Nanobody substitutions against L-threonylcarbamoyladenylate synthase

The target is L-threonylcarbamoyladenylate synthase from Euryarchaeota: MKISVSITEAVDLLKHGDVVVYPTETVYGLGCDIYSKNAVKKIYEIKKRPSDKPLSIAVADFDTIEDLAFIPNRDILRILLSRPITVVLKKKRSVPDYITGNSNKIGIRLPQHPIAYDLIKNFGSPITSTSANISGGAPPKSIDQVMLDIPFIDGGVVSGIPSTVVDLIDKKIIRSGIDDDFVMNILKDFMRKI

The starting nanobody, numbered sequentially, is: QVQLQESGGGLVQAGGSLRLSCAASGRTDDIFFSGWFRQAPGKEREFVAAIWVLSRVANYADSVKGRFTISRDNAKNTVYLQMNSLKPEDTAVYYCAARSTSPDDDNEWYWGQGTQVTVSS

Co-folded model of the target and the binder:
């Protein structure tokens, strides 16, 4: 049975190694403390996701990204993350290997939705950034579309259009989404300033 | 593998200030996150403040925002908690904590022994 929770209740769930559903400006996400190995294991079980498929993470504070990943160009990263774009960077050891499926890369999102921002900010640490559906299913844009029996913060209807995923190491778009032309222009500028 | 030692606790009047210090030794290179927790008699340990090692971004419990400041001297592997405008409700044992990427203790919390802070009316 799905239970609606406040942001304060959701922060408490995260601190105890539990999982919550939260809104973003794109789709509803499934979040847990990235430093709780058991909670991350619950994410993989809930989603029926192969353990070798990496998860992305969400942060509320741009400045904390340097603790988590190597940043090849801070200005470009800030521009990209001002939009609903997931940016792939080379991870630091502060990102646990069980998040990235043994890859040395990590996808990072800075959610623009005020509820997601407040949740992560009040929790004070990164959370997982993955859609709140079983793997292969449609990412939900409303609580009615979340088929998971997980506590949720109701943020109403969100866009339902997934983020663009860009690899800033290899300077290419990995997954098309909104703002592809914007991303292509940014990548052209980055490559031109070599 | 990481040892934490708190200092700076003591008895202080309400409205006063104290500065706690926590020195880390051992495998300190992999520490990425440091913080302070506290435990009053008969209560569970609660979060007070934390700081990221590289960015110096800090987070605070609502009960201490505006009164407490966490900081870190990365060269000395020492984290500080400046506690101002102390209240009797702040009376607790204060524990230093750190997270490390050490292969043996992958992302676990390390804890100090604790230092007593007593705020009298």
């Amino acid at each position: 049975m799905k239970i609606s929770v406040s942001i304060t209740e959701a922060v408490d769930l995260l601190k105890h190694g539990d999982v919550v559903v939260y809104p973003t400006e794109t789709v509803y996400g499934l979040g847990c403390d990235i430093y709780s190995k058991n909670a991350v294991k619950k994410i993989y079980e809930i989603k029926k996701r192969p353990s070798d498929k990496p998860l992305s993470i969400a942060v509320a504070d741009f400045d904390t990204i340097e603790d988590l990943a190597f940043i090849p160009n801070r200005d470009i990263l800030r521009i990209l993350l001002s939009r609903p774009i997931t940016v792939v960077l080379k991870k630091k050891r502060s990102v646990p290997d069980y998040i990235t499926g043994n890859s040395n890369k990590i996808g990072i999102r800075l959610p623009q939705h005020p509820i997601a921002y407040d949740l992560i900010k009040n929790f004070g640490s990164p959370i997982t950034s993955t859609s709140a559906n079983i793997s292969g299913g449609a990412p939900p844009k409303s609580i009615d579309q979340v088929m998971l029996d997980i506590p949720f913060i109701d943020g109403g209807v969100v866009s339902g259009i997934p983020s663009t995923v860009v690899d800033l190491i290899d300077k290419k778009i990995i997954r098309s989404g909104i703002d592809d032309d914007f991303v292509m222009n940014i990548l052209k500028d980055f490559m031109r300033k070599i | 593998q990481v040892q934490l030692q708190e200092s700076g606790g003591g008895l202080v009047q309400a409205g006063g200030s104290l500065r706690l210090s926590c020195a880390a030794s051992g495998r300190t290179d992999d520490i990425f996150f440091s913080g302070w927790f506290r435990q009053a008699p008969g209560k569970e340990r609660e979060f007070v403040a934390a700081i990221w090692v590289l960015s110096r971004v800090a987070n605070y419990a609502d009960s201490v925002k505006g009164r407490f400041t966490i900081s870190r001297d990365n060269a000395k592997n020492t984290v500080y908690l400046q506690m101002n405008s102390l209240k009797p409700e702040d009376t607790a044992v204060y524990y230093c904590a750190a997270r490390s990427t050490s292969p043996d203790d992958d992302n676990e919390w390390y804890w100090g022994q604790g230092t007593q802070v007593t705020v009298s009316s």

All structures and binding effects here come from computed models, not experiments.

Problem: How do p.Asp30Ala and p.Asn59Glu affect the starting nanobody?

Solution: They are predicted to impair binding severely. In the parent, the best design so far, Asp30 in CDR1 forms a salt bridge with target Arg93, and Asn59 in CDR2 rests against target Gly124. Alanine cannot form that bridge, but the variant has no reliable pose, and either substitution could be responsible.

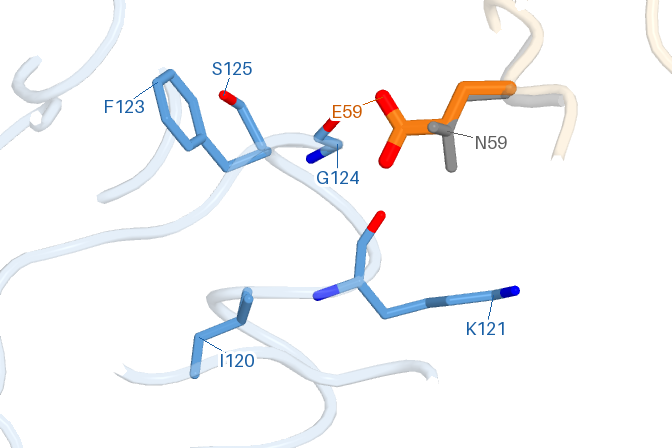
Substitution p.Asn59Glu is overlaid on the parent's pose near target Lys121 and Gly124, with the old side chain gray, the new one orange and target residues blue. The close-ups each come from a single predicted structure, whose polar contacts are dashed; only those that persist from model to model count as bonds in the text.

Problem: What follows from p.Arg99Tyr and p.Pro103Ser in CDR3?

Solution: The pair scores far below the parent. Binder Arg99 originally lies against target Tyr35, while Pro103 grazes target Arg93. Losing a charge or loosening the loop might explain why the modelled pose becomes uncertain.

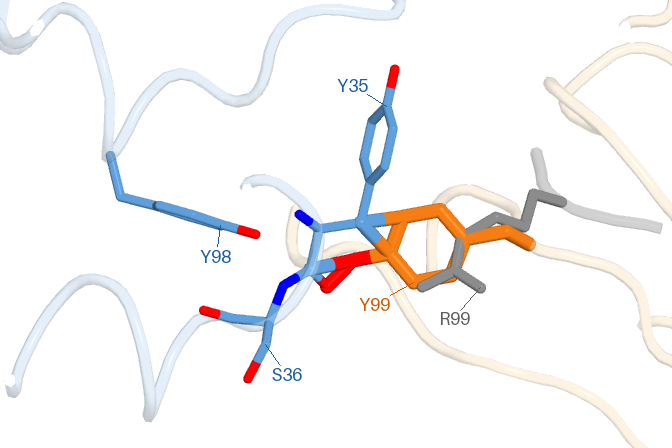
Substitution p.Arg99Tyr appears with target Tyr35, Ser36 and Tyr98.

Problem: What does p.Ser55Leu do in CDR2?

Solution: It is expected to reduce affinity sharply. Binder Ser55 sits against target Asp63 and Glu66, hydrogen-bonds to target Asp67, and makes backbone hydrogen bonds with target Glu66 and Asp67. No dependable pose remains, probably because leucine lacks the small hydroxyl side chain that suits this acidic helix.

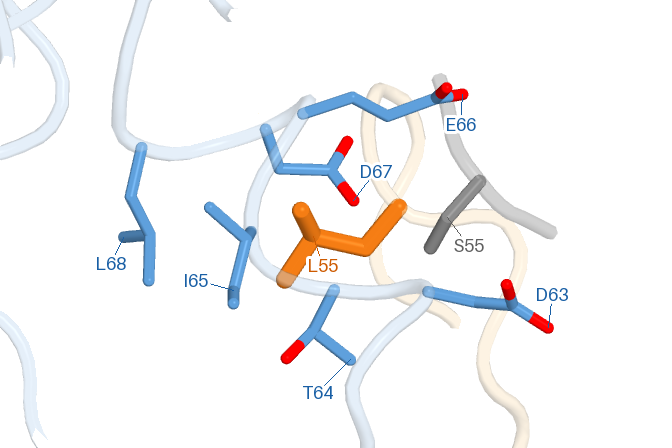
Substitution p.Ser55Leu is overlaid on the parent's pose beside target Asp63, Glu66 and Asp67.

Problem: How does p.Asp30Glu fare alongside p.Ser55Arg?

Solution: The combination is predicted to be very harmful. Glutamate preserves the charge facing target Arg93, and arginine seems complementary to the acidic helix, yet the complex cannot be modelled with confidence. Side-chain length and the serine hydroxyl may matter more than matching charges.

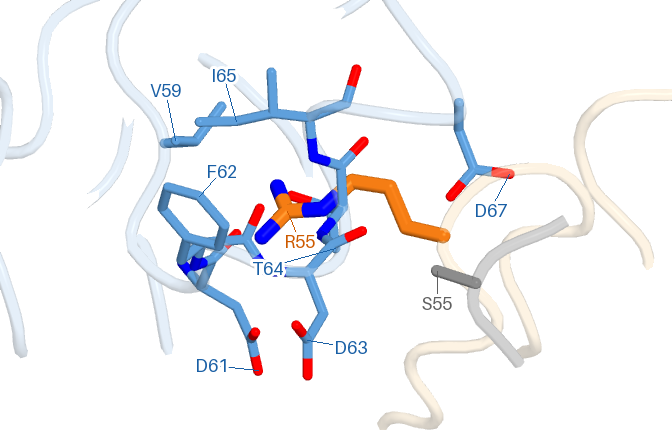
Substitution p.Ser55Arg is overlaid on the parent's pose near target Asp61, Asp63 and Asp67.

Problem: What happens with p.Phe32Leu and p.Phe33Ile in CDR1?

Solution: The variant scores below the parent. Binder Leu32 still meets target Tyr35 and Ser94, while Ile33 loses a faint contact with target Gly124. Binder Arg99 gains a salt bridge to target Asp33, but binder Trp52 leaves target Tyr35, Ser55 leaves target Asp63, and Thr101 loses its backbone hydrogen bond to target Arg93. The aromatic rings may help position neighbouring loops.

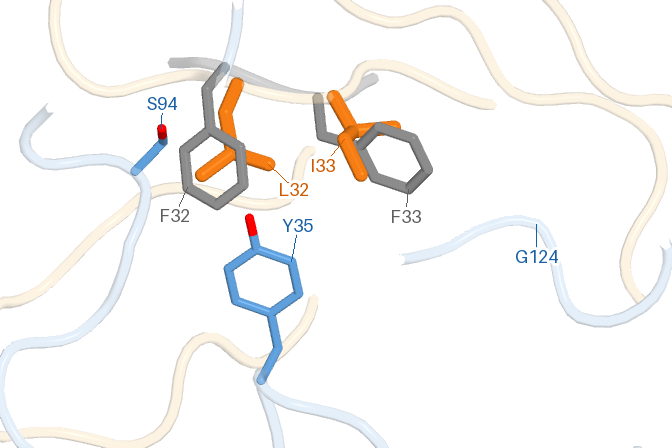
Substitutions p.Phe32Leu and p.Phe33Ile appear with target Tyr35, Ser94 and Gly124.

Problem: What is the effect of p.Ser55His with p.Thr101Asn?

Solution: A large reduction in affinity is expected, and the pose becomes unreliable. Histidine is polar but may not reproduce serine's bond to target Asp67. In CDR3, asparagine also replaces a threonine nestled against target Arg93 and Ser94, so the cause is ambiguous.

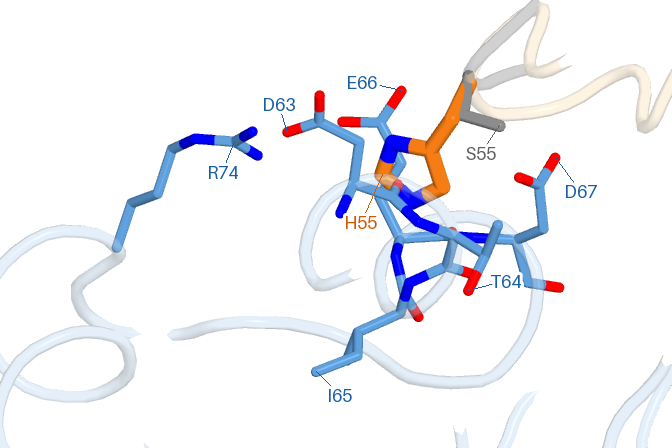
Substitution p.Ser55His is overlaid on the parent's pose near target Asp63, Glu66 and Asp67.

Problem: How does p.Asn107Gly in CDR3 compare?

Solution: It is predicted to improve binding and becomes the new parent. Binder Asn107 rests on target Tyr35, whereas glycine makes no consistent target contact. The contacts do not explain the gain, though glycine may let the loop settle more comfortably.

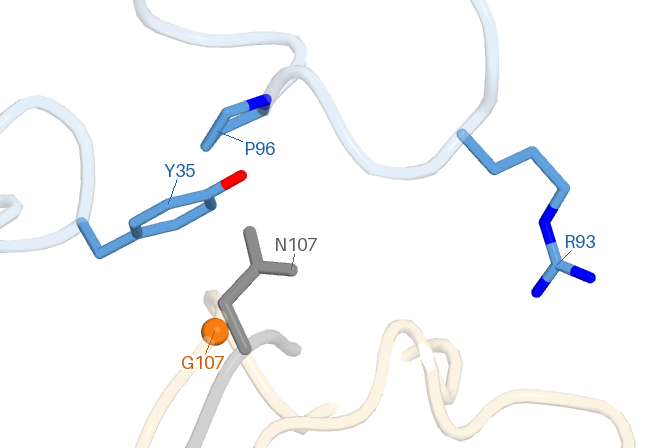
Substitution p.Asn107Gly appears with target Tyr35, Arg93 and Pro96.

Problem: What do p.Val57Arg and p.Asn59Gln do in CDR2?

Solution: Together they score far below the parent, with no trustworthy pose. Binder Val57 originally fits against target Asp61, Asp63 and Thr64, and Asn59 against target Gly124. Both replacements are longer and might crowd this surface, despite arginine's complementary charge.

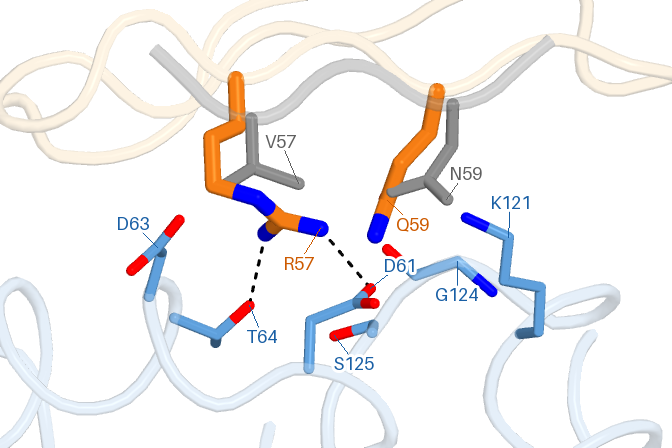
Substitutions p.Val57Arg and p.Asn59Gln appear with target Asp61, Asp63, Thr64 and Gly124.

Problem: What comes of p.Pro103Asp and p.Asp106Ser in CDR3?

Solution: They are expected to enhance affinity, and both are carried forward. Binder position 103 has no stable target contact before or after. Position 106 trades contact with target Tyr98 for packing against target Pro96 and a hydrogen bond to the backbone of target Arg93. Serine may fit this loop better, although neither substitution is tested alone.

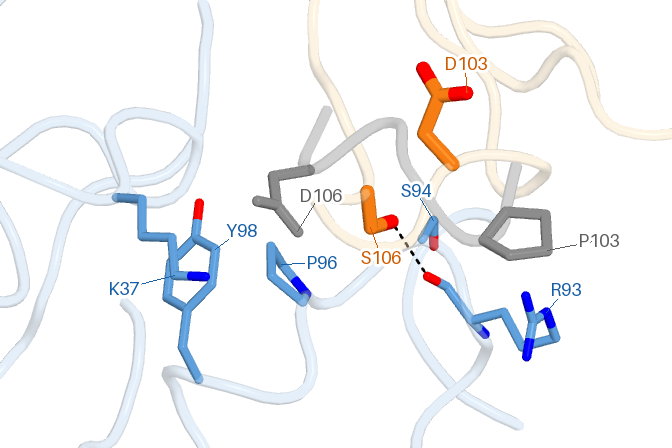
Substitutions p.Asp106Ser and p.Pro103Asp appear with target Arg93, Pro96 and Tyr98.

Problem: How does p.Asp105Ser affect this parent?

Solution: It is predicted to be harmless, with no clear gain, so the parent stays. This CDR3 position loses its salt bridge to target Lys37 and gains no lasting contact. The bridge seems dispensable, as charge pairs exposed to water often are.

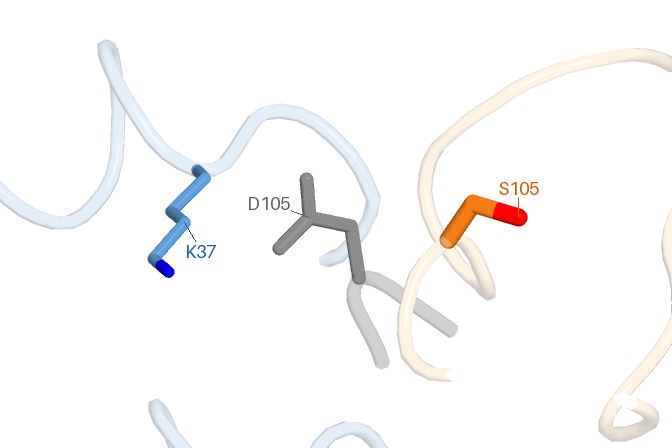
Substitution p.Asp105Ser appears with target Lys37.

Problem: What does p.Ser106Ala change?

Solution: It scores about level with the parent and is not kept. Binder Ala106 only brushes target Tyr35 and Arg93, losing serine's hydrogen bond and its contact with target Pro96. Those interactions therefore seem unlikely to explain the earlier gain.

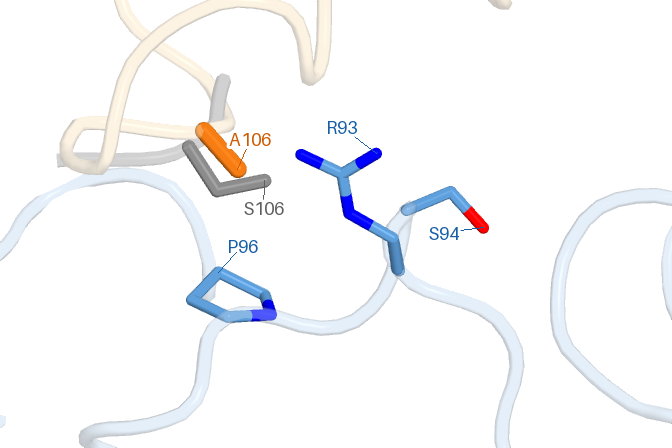
Substitution p.Ser106Ala appears with target Arg93, Ser94 and Pro96.

Problem: What is the effect of p.Phe32Met?

Solution: It is predicted to impair binding greatly, leaving the pose unresolved. Methionine is hydrophobic too, but lacks the rigid ring that binder Phe32 lays against target Tyr35 and Ser94. This single substitution suggests that aromatic shape matters here.

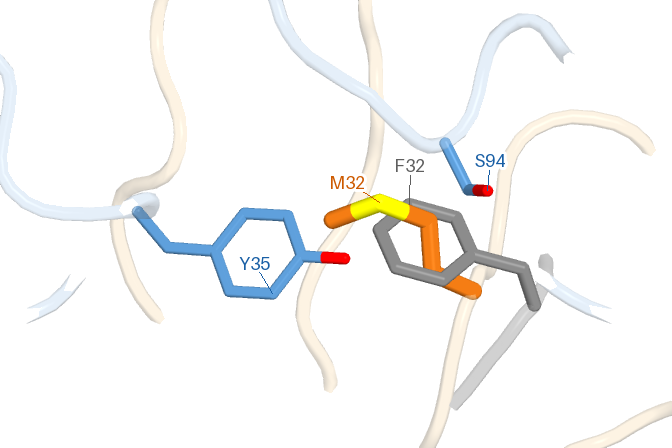
Substitution p.Phe32Met appears with target Tyr35 and Ser94.

Problem: How do p.Thr101Ala and p.Ser102Asp fare in CDR3?

Solution: Affinity is expected to stay about the same, and the parent stands. Binder Ala101 retains the packing and backbone hydrogen bond with target Arg93, so threonine's hydroxyl appears unnecessary. Binder Asp102 gains only a glancing contact with that arginine, while Ser106 releases target Arg93 and Pro96.

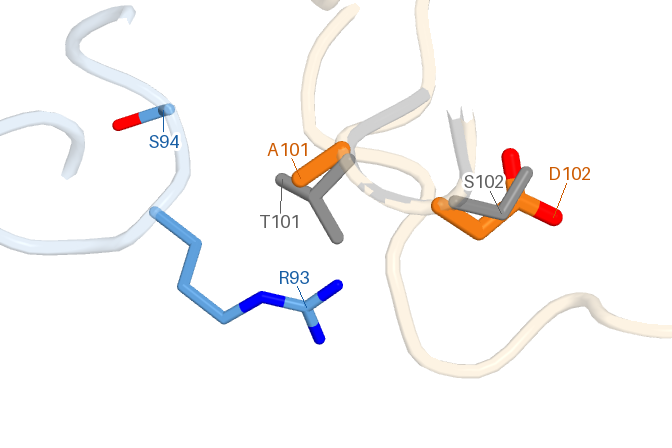
Substitutions p.Thr101Ala and p.Ser102Asp appear with target Arg93 and Ser94.

Problem: What happens when p.Phe33His accompanies p.Thr101Ala?

Solution: This pair is predicted to be helpful and becomes the parent. Binder His33, like phenylalanine, just reaches target Gly124. Binder Ala101 preserves the interactions with target Arg93, and Ser106 again loses its hydrogen bond and packing. These contacts leave the improvement unexplained, and neither substitution can claim it alone.

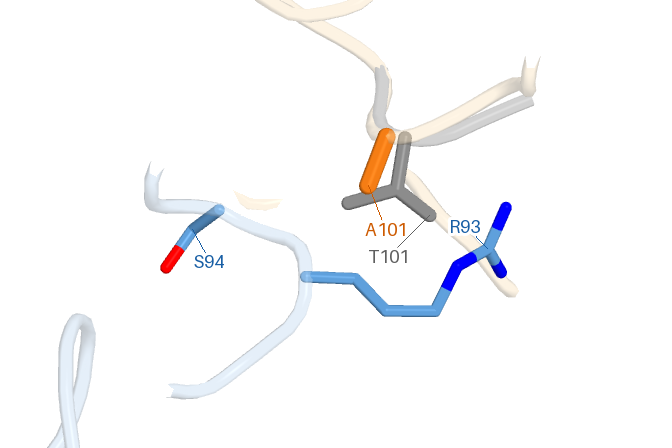
Substitution p.Thr101Ala appears with target Arg93 and Ser94.

Problem: What follows from p.Ala101Trp with p.Ser102Glu?

Solution: They are expected to reduce affinity. Binder Trp101 still leans on target Arg93 but loses the backbone hydrogen bond, and Glu102 gives up serine's marginal contact there. The salt bridge from binder Asp30 also disappears. The added bulk may disturb how both loops meet the arginine.

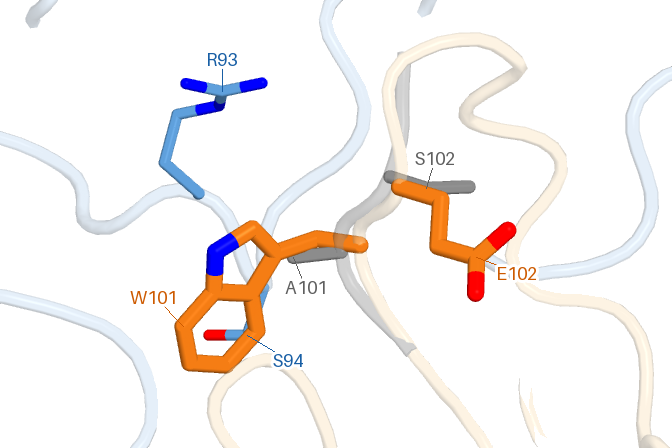
Substitutions p.Ala101Trp and p.Ser102Glu appear with target Arg93 and Ser94.

Problem: How do p.His33Gln and p.Ser102Asp compare?

Solution: The variant scores roughly the same as the parent, which is retained. Binder Gln33 drops the faint contact with target Gly124, while Asp102 skims target Arg93 as serine does. Both positions seem peripheral, and the added negative charge yields no salt bridge.

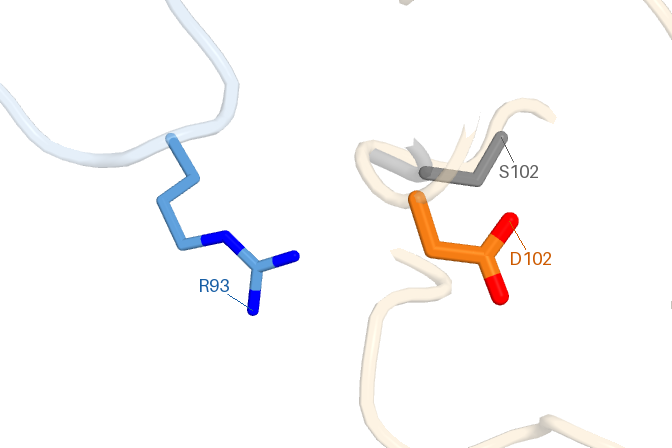
Substitution p.Ser102Asp appears with target Arg93.

Problem: What do p.Phe32Leu and p.Ser55Ala do together?

Solution: They are predicted to be very harmful, and no convincing pose emerges. The binder loses both its ring against target Tyr35 and its hydroxyl facing target Asp67. Alanine is too small to suggest crowding, but the two losses cannot be separated.

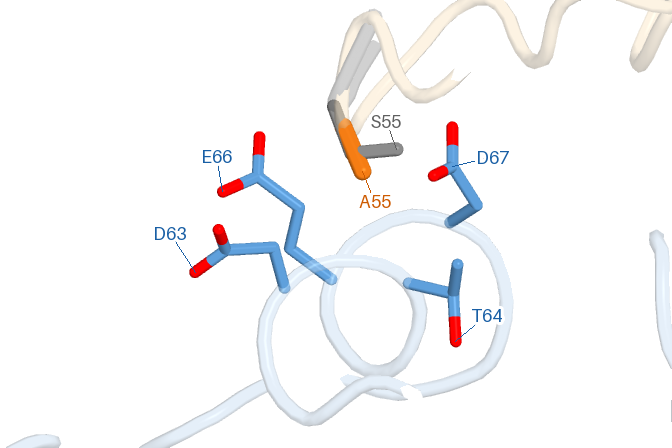
Substitution p.Ser55Ala is overlaid on the parent's pose near target Asp63, Glu66 and Asp67.

Problem: What does p.Ala101Asn do?

Solution: It scores below the parent. Binder Asn101 keeps both the packing and the backbone hydrogen bond with target Arg93, so the contacts offer no explanation. Its polar amide may shed water without finding a partner.

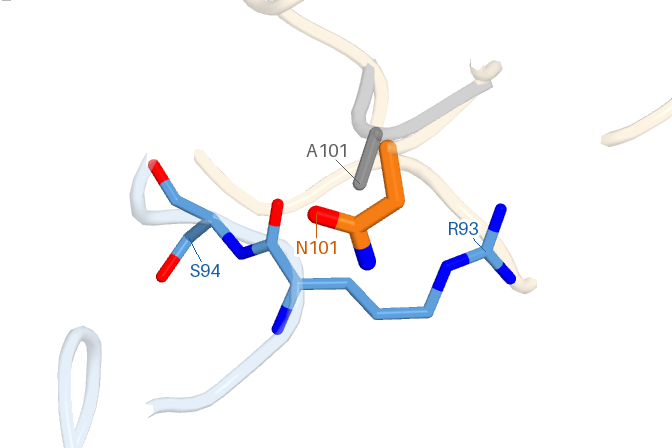
Substitution p.Ala101Asn appears with target Arg93 and Ser94.

The best design carries p.Phe33His, p.Thr101Ala, p.Pro103Asp, p.Asp106Ser and p.Asn107Gly, and scores far above the start with a confidently predicted interface: QVQLQESGGGLVQAGGSLRLSCAASGRTDDIFHSGWFRQAPGKEREFVAAIWVLSRVANYADSVKGRFTISRDNAKNTVYLQMNSLKPEDTAVYYCAARSASDDDSGEWYWGQGTQVTVSS

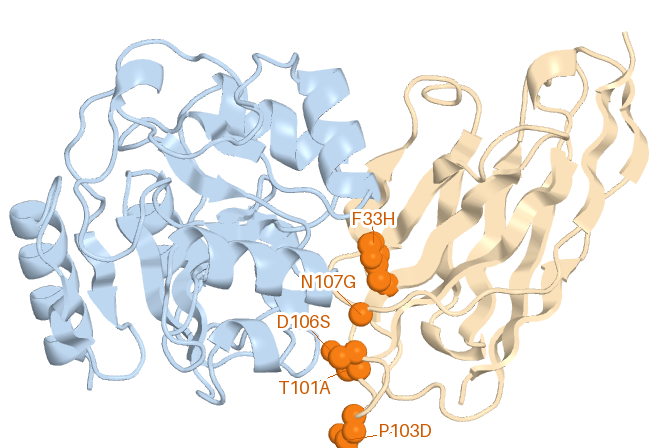
The final complex has the target in pale blue, the binder in pale orange and the changed side chains as orange spheres.

Against this target, the predictions favor preserving CDR2: the Ser55 hydroxyl toward target Asp67, compact Val57 and Asn59 beside it, and Leu54 on target Glu66 and Asp67. Binder Trp52 spans target Tyr35, Thr64, Asp67, Leu68 and Pro126, although no step replaces it. Target Tyr35 appears to want the ring of binder Phe32, with Arg99 alongside. Target Arg93 is held by binder Asp30 and the backbone of a small residue at 101. Framework Glu44 also hydrogen-bonds to target His16 in the final model.

The predictions further favor glycine at binder position 107 and tolerate some variation at 33, 102, 105 and 106. They argue against replacing Ser55 or Phe32, placing asparagine or a bulky residue at 101, or adding long positive side chains merely because the target helix is acidic.